Redesigning a minibinder against a Carboxydothermus response regulator

The starting design was an 84-residue minibinder of three helices, lying against the helices, strands and loops of a response regulator protein from Carboxydothermus. All structures and binding effects described here were computed, not measured.

Target sequence: MENLKVVLGIRDYTERKRFKEILRTMGVLIVGEGEEIRALINLSSRVCPDLVILDEKLGTTKTLPYTKIFYESRLCPVILYVEQLEWEYLEDFKKGPTLSLLVKPVTALSLMGAIYTALTNFNTYLDLVAQKEEMEKRLEERRLIDRAKALLIRWENLTEDEAYRYLREESRRQNISMGKVAKKIIEKYT

Starting binder: MDEEFKKMMEELEKLQAKLLKEIKKEFKENEEDGDEDSLEKVNELEQEYHKVSLALNIIQSYYGQDADEDSYEKVKAIVKKLME

Predicted starting complex, target first:
Amino acid sequence: MENLKVVLGIRDYTERKRFKEILRTMGVLIVGEGEEIRALINLSSRVCPDLVILDEKLGTTKTLPYTKIFYESRLCPVILYVEQLEWEYLEDFKKGPTLSLLVKPVTALSLMGAIYTALTNFNTYLDLVAQKEEMEKRLEERRLIDRAKALLIRWENLTEDEAYRYLREESRRQNISMGKVAKKIIEKYT
Amino acid sequence: MDEEFKKMMEELEKLQAKLLKEIKKEFKENEEDGDEDSLEKVNELEQEYHKVSLALNIIQSYYGQDADEDSYEKVKAIVKKLME
Repeated sequence: MENLKVVLGIRDYTERKRFKEILRTMGVLIVGEGEEIRALINLSSRVCPDLVILDEKLGTTKTLPYTKIFYESRLCPVILYVEQLEWEYLEDFKKGPTLSLLVKPVTALSLMGAIYTALTNFNTYLDLVAQKEEMEKRLEERRLIDRAKALLIRWENLTEDEAYRYLREESRRQNISMGKVAKKIIEKYT
Repeated sequence: MDEEFKKMMEELEKLQAKLLKEIKKEFKENEEDGDEDSLEKVNELEQEYHKVSLALNIIQSYYGQDADEDSYEKVKAIVKKLME
């Protein structure tokens, strides 16, 4: 865990000091800290840490609702530091992304495990998101191609084979994807 | 560590690995010809994967701790409810 970069958002001074002692022993670098969630999000966007550790409350603000921002922006995983596990912490996260939890009090063993799990889960999350986006992109391209073929058949009196060949030939001629050709055709006839 | 806790953790680890393998298999099998049903299946598997991963994380958060019996029972109840 040497040279990992962490942003730390733990309100209690004594607990924050304990986190810093444990992290220092692991060779982990604390590259930022704060006591307000929006400031921590902005800071994290600037310094691009490997992970963020958040108290469940910072001041009067519950931090759980903000944790998804880190995943959705593909910034880094979050470890949520909680007093005890309550069902309401979990209901909003059943569908993902996977939240990493650390129950008070922190120990060297519990923090090491939480960091490993958070990093592993985040790498899996990034891979799954990327593969799903590619799948969605291919599905949308086929929808555009099918729609363009239908328009060519209707308005240019082409057979299905002729419409497909036209799209393919225009794609090669213009050196753009068949999806982009299809989009131009859709715009032309709609 | 409670033997039931250790057994739950081992079972969830196996299920997590199985679900991830199934998701990756689905992506590979639908690389070129995936449709709306294939995407729906990936989404369903992903939801199960996230639930299992969260349950496992909860159990693991207690692994390095001296939990009392009340805390142990509460965690087991939460995990069982989550997996419903």

The binder's first two helices followed the target's long helix, with binder L20 and Y49 against target T124 and binder F27 against target Q131, K132 and M135. Binder E46 and E36 formed salt bridges with target K132 and R143. Further along, binder L54, I58, Y62 and I78 covered a hydrophobic patch comprising target L85, L90, F93 and V103. Each round changed the binder and was compared with the baseline, the best design up to that point.

Round 1 combined N57G in helix 2 with G64M in a loop, and predicted binding was essentially unchanged. Glycine gave up the asparagine's contact with target S100 and its hydrogen bond to the backbone of target L101, while methionine settled against target L109. These effects may have offset each other, and neither change was kept.

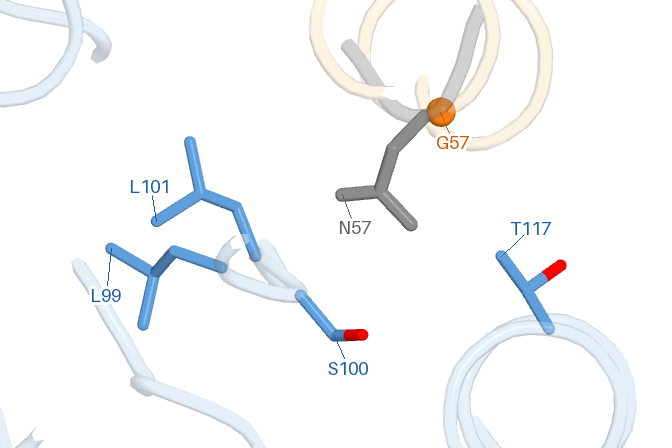
N57G near target S100 and L101, with the old side chain gray, the new one orange and target residues blue. Here and below, any dashes link polar atoms that lie close in one sampled model; the text counts only contacts that most of the models share.

In round 2, E32S in the first loop and Y49W in helix 2 brought no clear predicted difference. Position 32 only grazed the target with either residue. Tryptophan extended the tyrosine's contact with target T124 to N121 and L128, but the pair did not displace the baseline.

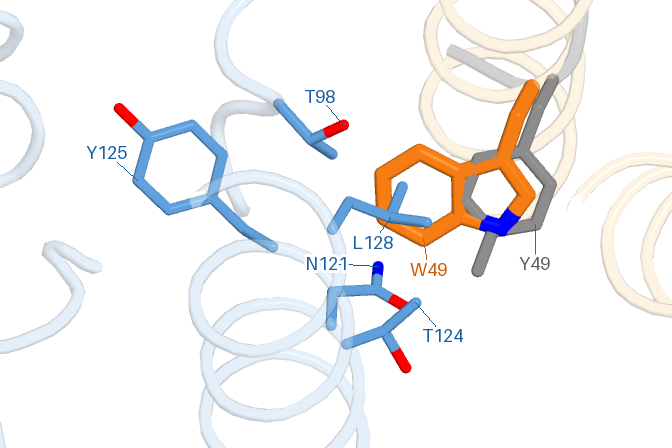
Y49W beside target N121, T124 and L128.

Round 3 made S61K in helix 2, a predicted loss. Serine had only brushed target L101 and V103, whereas lysine lay against L101 and hydrogen-bonded to its backbone. Fitting a long, charged side chain beside these hydrophobic residues probably cost more than the bond returned.

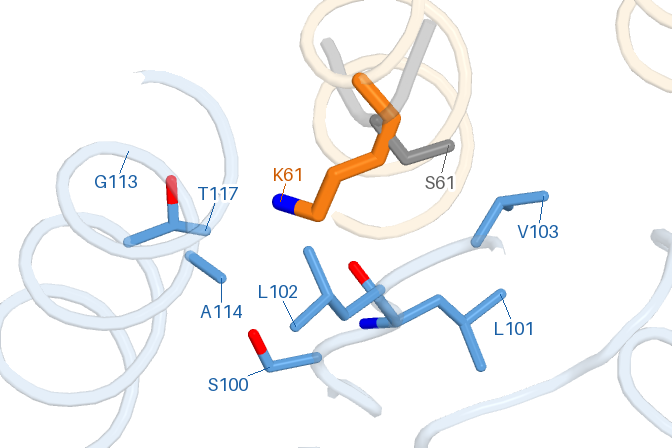
S61K among target L101, L102 and V103.

L20P, in round 4, was predicted to weaken binding. Leucine had rested on target T124, which proline scarcely reached. Proline also lacks the backbone hydrogen needed for helical bonding, so it may have distorted helix 1.

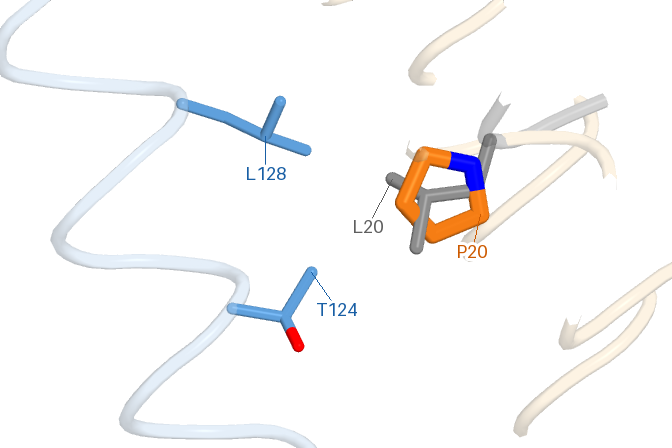
L20P opposite target T124 and L128.

Round 5 tried Y49R and produced a predicted loss. Arginine kept the contact with target T124 and added L128, but the salt bridge from binder E46 to target K132 disappeared. Since tryptophan had been tolerated here, this uncharged surface seemed to suit an aromatic ring better than a positive charge.

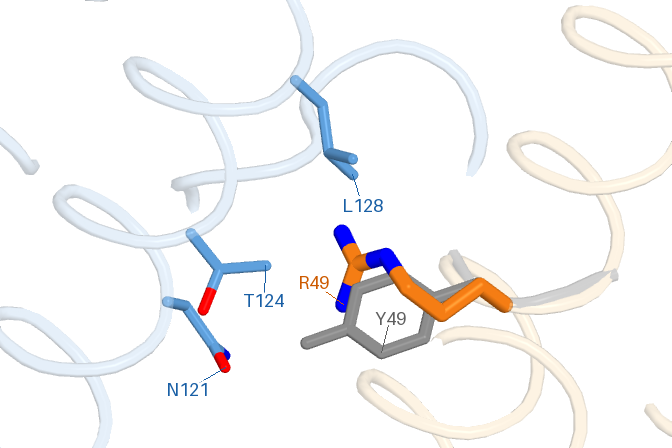
Y49R next to target N121, T124 and L128.

Together, F27W in helix 1 and Q65R in the second loop were predicted to weaken binding in round 6. The larger ring shifted from target K132 and M135 toward D127 and L128. Arginine replaced the glutamine's hydrogen bonds to the backbone of target V103 and P105 with a bond to that of K104. The displaced ring was a plausible cause, though neither change was tested alone.

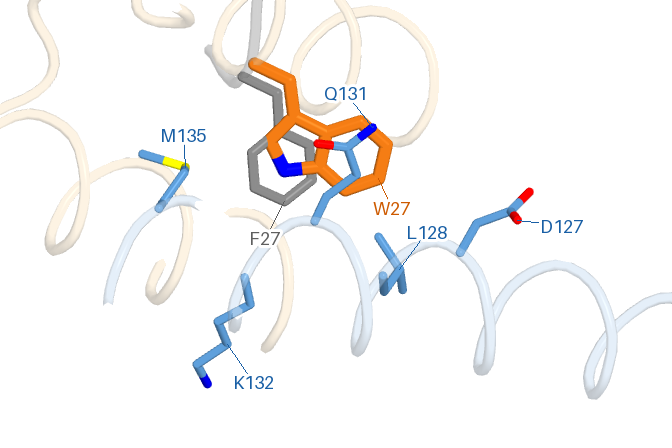
F27W with target D127, L128, Q131, K132 and M135.

Round 7 paired L20M in helix 1 with Q47H in helix 2, leaving predicted binding about level. Methionine traded target T124 for L128, and histidine leaned on target K94, which glutamine had hardly met. Position 20 apparently accepted another helix-compatible hydrophobic residue, but the baseline stood.

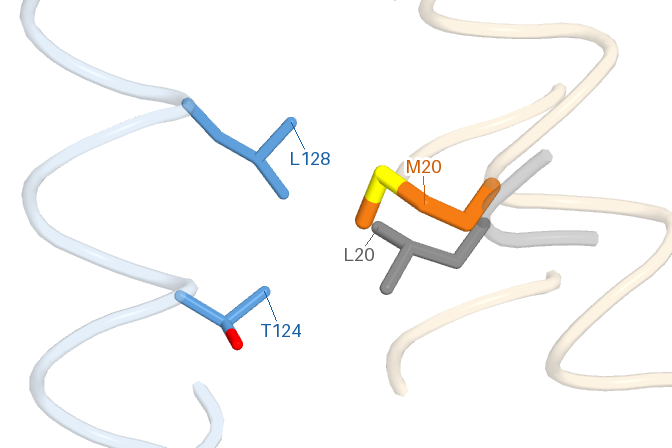
L20M near target T124 and L128.

Q65A followed in round 8, with neither a predicted gain nor a loss. Alanine lost the hydrogen bonds to the backbone of target V103 and P105 and made no lasting contact. Those bonds probably contributed little, as often happens where water competes for the same groups.

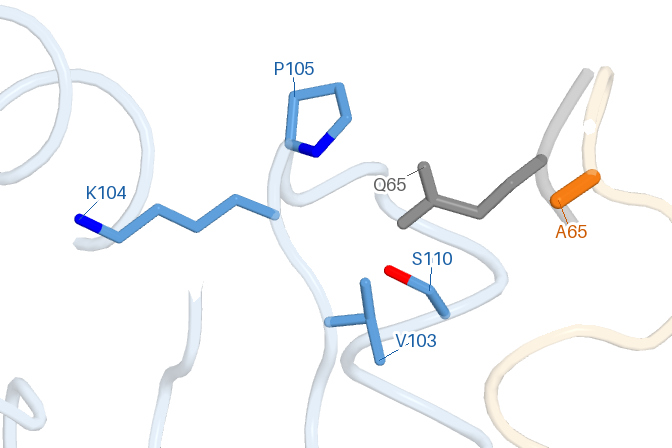
Q65A beside target V103, K104 and P105.

In round 9, V75S in helix 3 was predicted to be neutral. Both side chains only skirted target L85, so there was presumably little hydrophobic contact to lose.

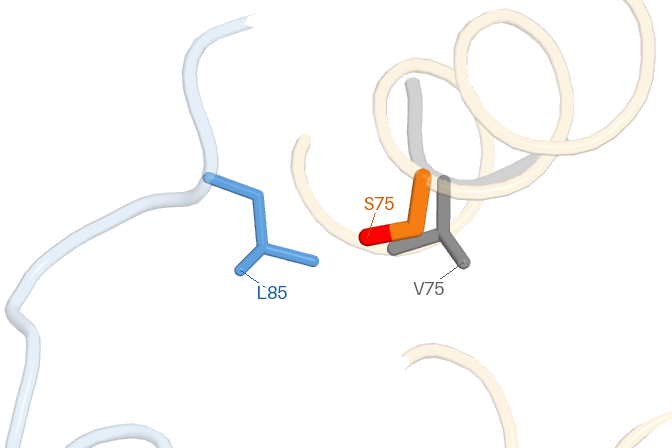
V75S near target L85.

Round 10 joined N30I in helix 1 to E46R in helix 2, for a predicted loss. Isoleucine added target L139 to the existing contact with M135. Arginine, however, replaced the salt bridge to target K132 with a close approach of like charges, and the backbone of binder E31 and G34 lost its hydrogen bonds to target R138 and R142. Repulsion was a likely contributor, although the two changes could not be separated.

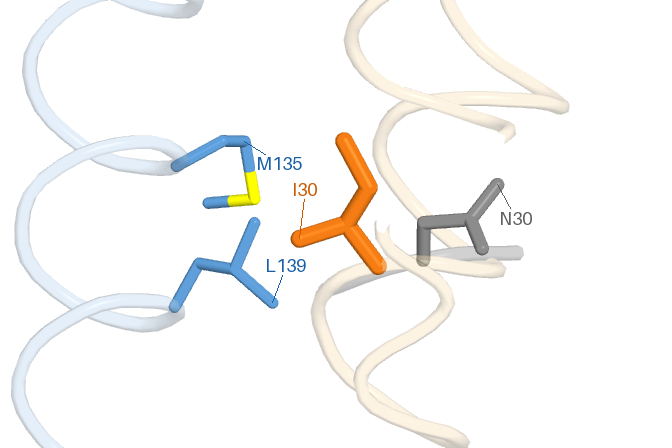
N30I against target M135 and L139.

Round 11 introduced K24Y in helix 1, a predicted gain. Lysine had made only glancing contact with target D127. Tyrosine hydrogen-bonded to D127 and laid its ring against both D127 and L128, apparently suiting a site with neighboring polar and hydrophobic groups. This design became the baseline.

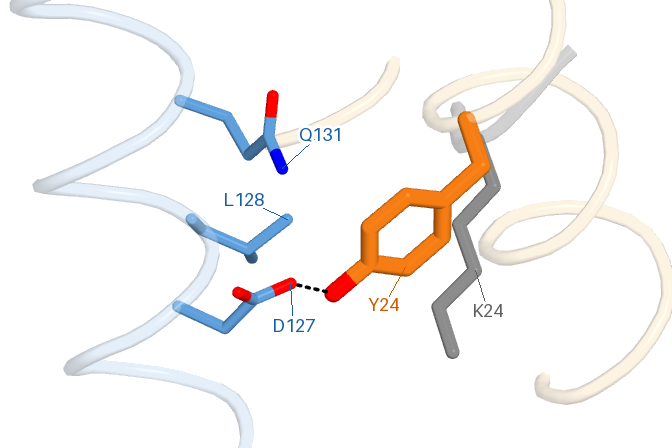
K24Y with target D127, L128 and Q131.

Built on the Y24 design, round 12 made G34V in the first loop and did not appreciably move predicted binding. The glycine's backbone hydrogen bond to target R142 gave way to valine contacts with target M135, R138 and L139. The exchange appeared to be an even one, and glycine stayed.

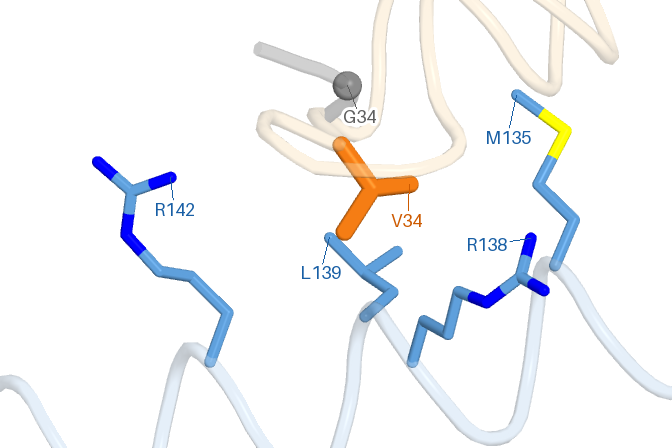
G34V near target M135, R138, L139 and R142.

In round 13, E46M and S61A, both in helix 2, were predicted to strengthen binding. Methionine gave up the salt bridge to target K132 but nestled against that residue and L128. Alanine sat against target L101, which serine had only brushed, and binder L20 and I58 gained contacts with target L128 and L101, respectively. Better hydrophobic fit at either site could explain the result, so the credit belonged to the pair. Both joined Y24 in the new baseline.

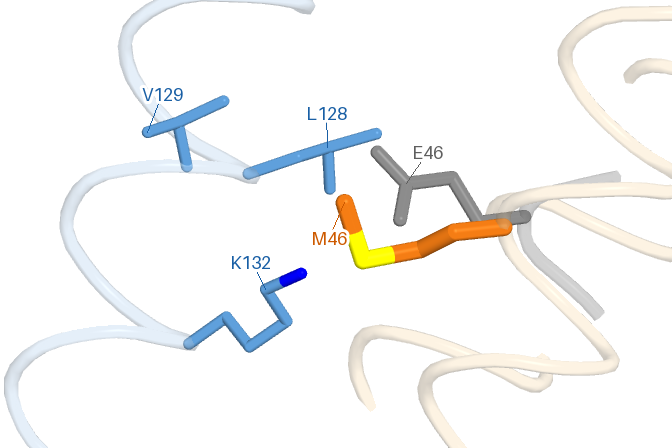
E46M beside target L128, V129 and K132.

Round 14 revisited Y49W, now with L82A in helix 3, and the prediction was comparable to the baseline. Tryptophan added target N121 and Y125 to the tyrosine's contacts with T124 and L128, while alanine largely withdrew from target L90 and K94. One may have compensated for the other, and neither was carried forward.

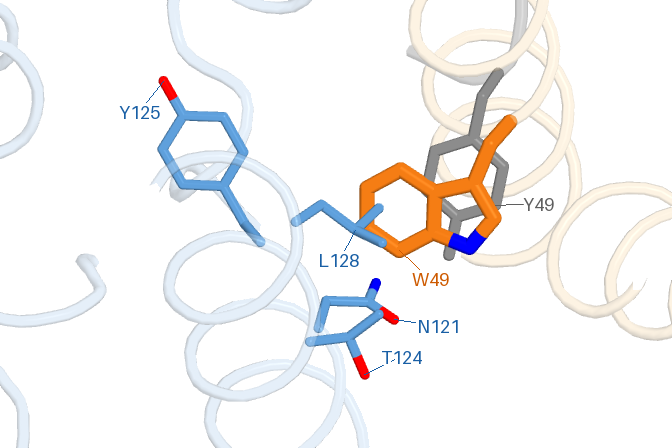
Y49W among target N121, T124, Y125 and L128.

V79I in helix 3 made no real difference to predicted binding in round 15. Neither side chain held a contact with the target, which probably explained the tolerance.

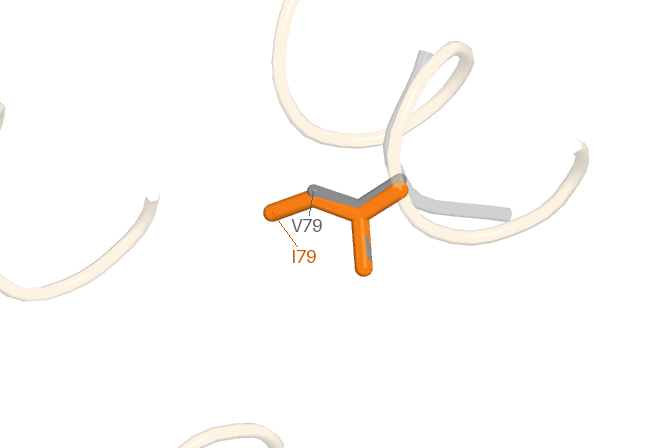
V79I, with no target residue close enough to be drawn.

Round 16 placed E36W in helix 2, and predicted binding held steady. The salt bridge to target R143 was exchanged for a ring contact with target L139, while binder F27 and V42 lost touch with target M135. The salt bridge thus appeared replaceable, but the change was not adopted.

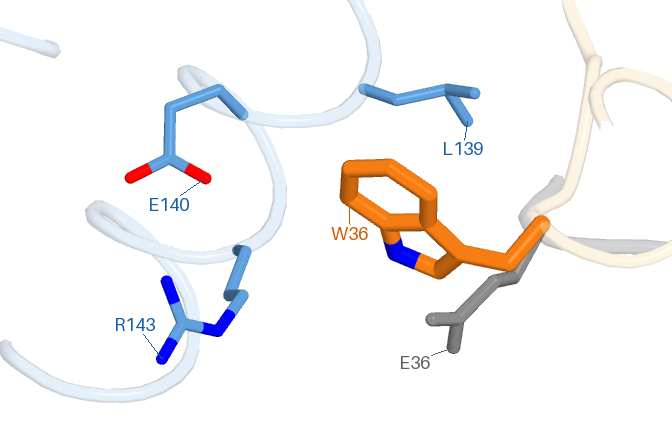
E36W near target L139, E140 and R143.

Round 17 combined L39F and Y62W in helix 2, with no clear predicted gain or loss. Phenylalanine kept the leucine's contacts with target K132, M135 and E136 and added L139. Tryptophan spread from target L85 and V103 to V82 and Q84 but lost the tyrosine's hydrogen bond to the L85 backbone. Wider contact was not enough to replace the baseline.

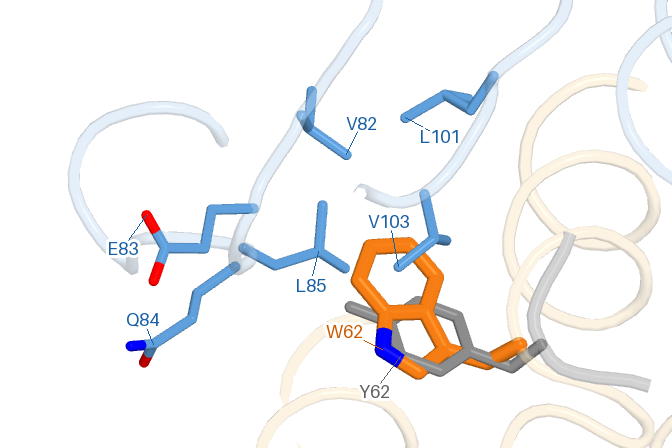
Y62W with target V82, Q84, L85 and V103.

The best design was that of round 13, carrying K24Y, E46M and S61A. It was predicted to bind more strongly than the starting design, and its interface was modelled with confidence.

Final binder: MDEEFKKMMEELEKLQAKLLKEIYKEFKENEEDGDEDSLEKVNELMQEYHKVSLALNIIQAYYGQDADEDSYEKVKAIVKKLME

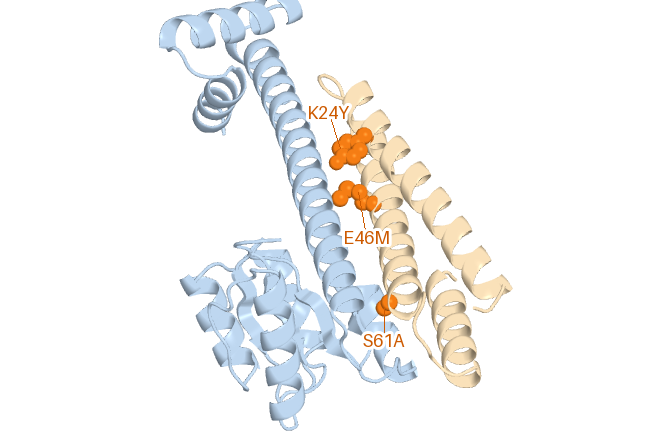
The final complex, with the target pale blue, the binder pale orange and the side chains that differ from the start shown as orange spheres.

For this target, the predictions favor a hydrophobic cluster around target L128 and the nonpolar stem of K132, supplied by binder L20, Y24, F27, M46 and Y49. Within it, they favor tyrosine at 24, which can also hydrogen-bond to target D127, an aromatic ring at 49, and leucine or methionine at 20. Methionine at 46 and a small residue at 61, facing target L101, are favored as a pair. Binder L54, I58, Y62 and I78 cover the other hydrophobic patch, around target L85, F93 and V103, though of these only position 62 was varied.

The predictions argue against proline at 20, lysine at 61 and arginine at 49. Arginine at 46 and tryptophan at 27 are also suspect, although each was tested only alongside another change. Positions 34, 36, 65, 75 and 79 tolerated single changes, and extra bulk or contacts often brought no predicted gain.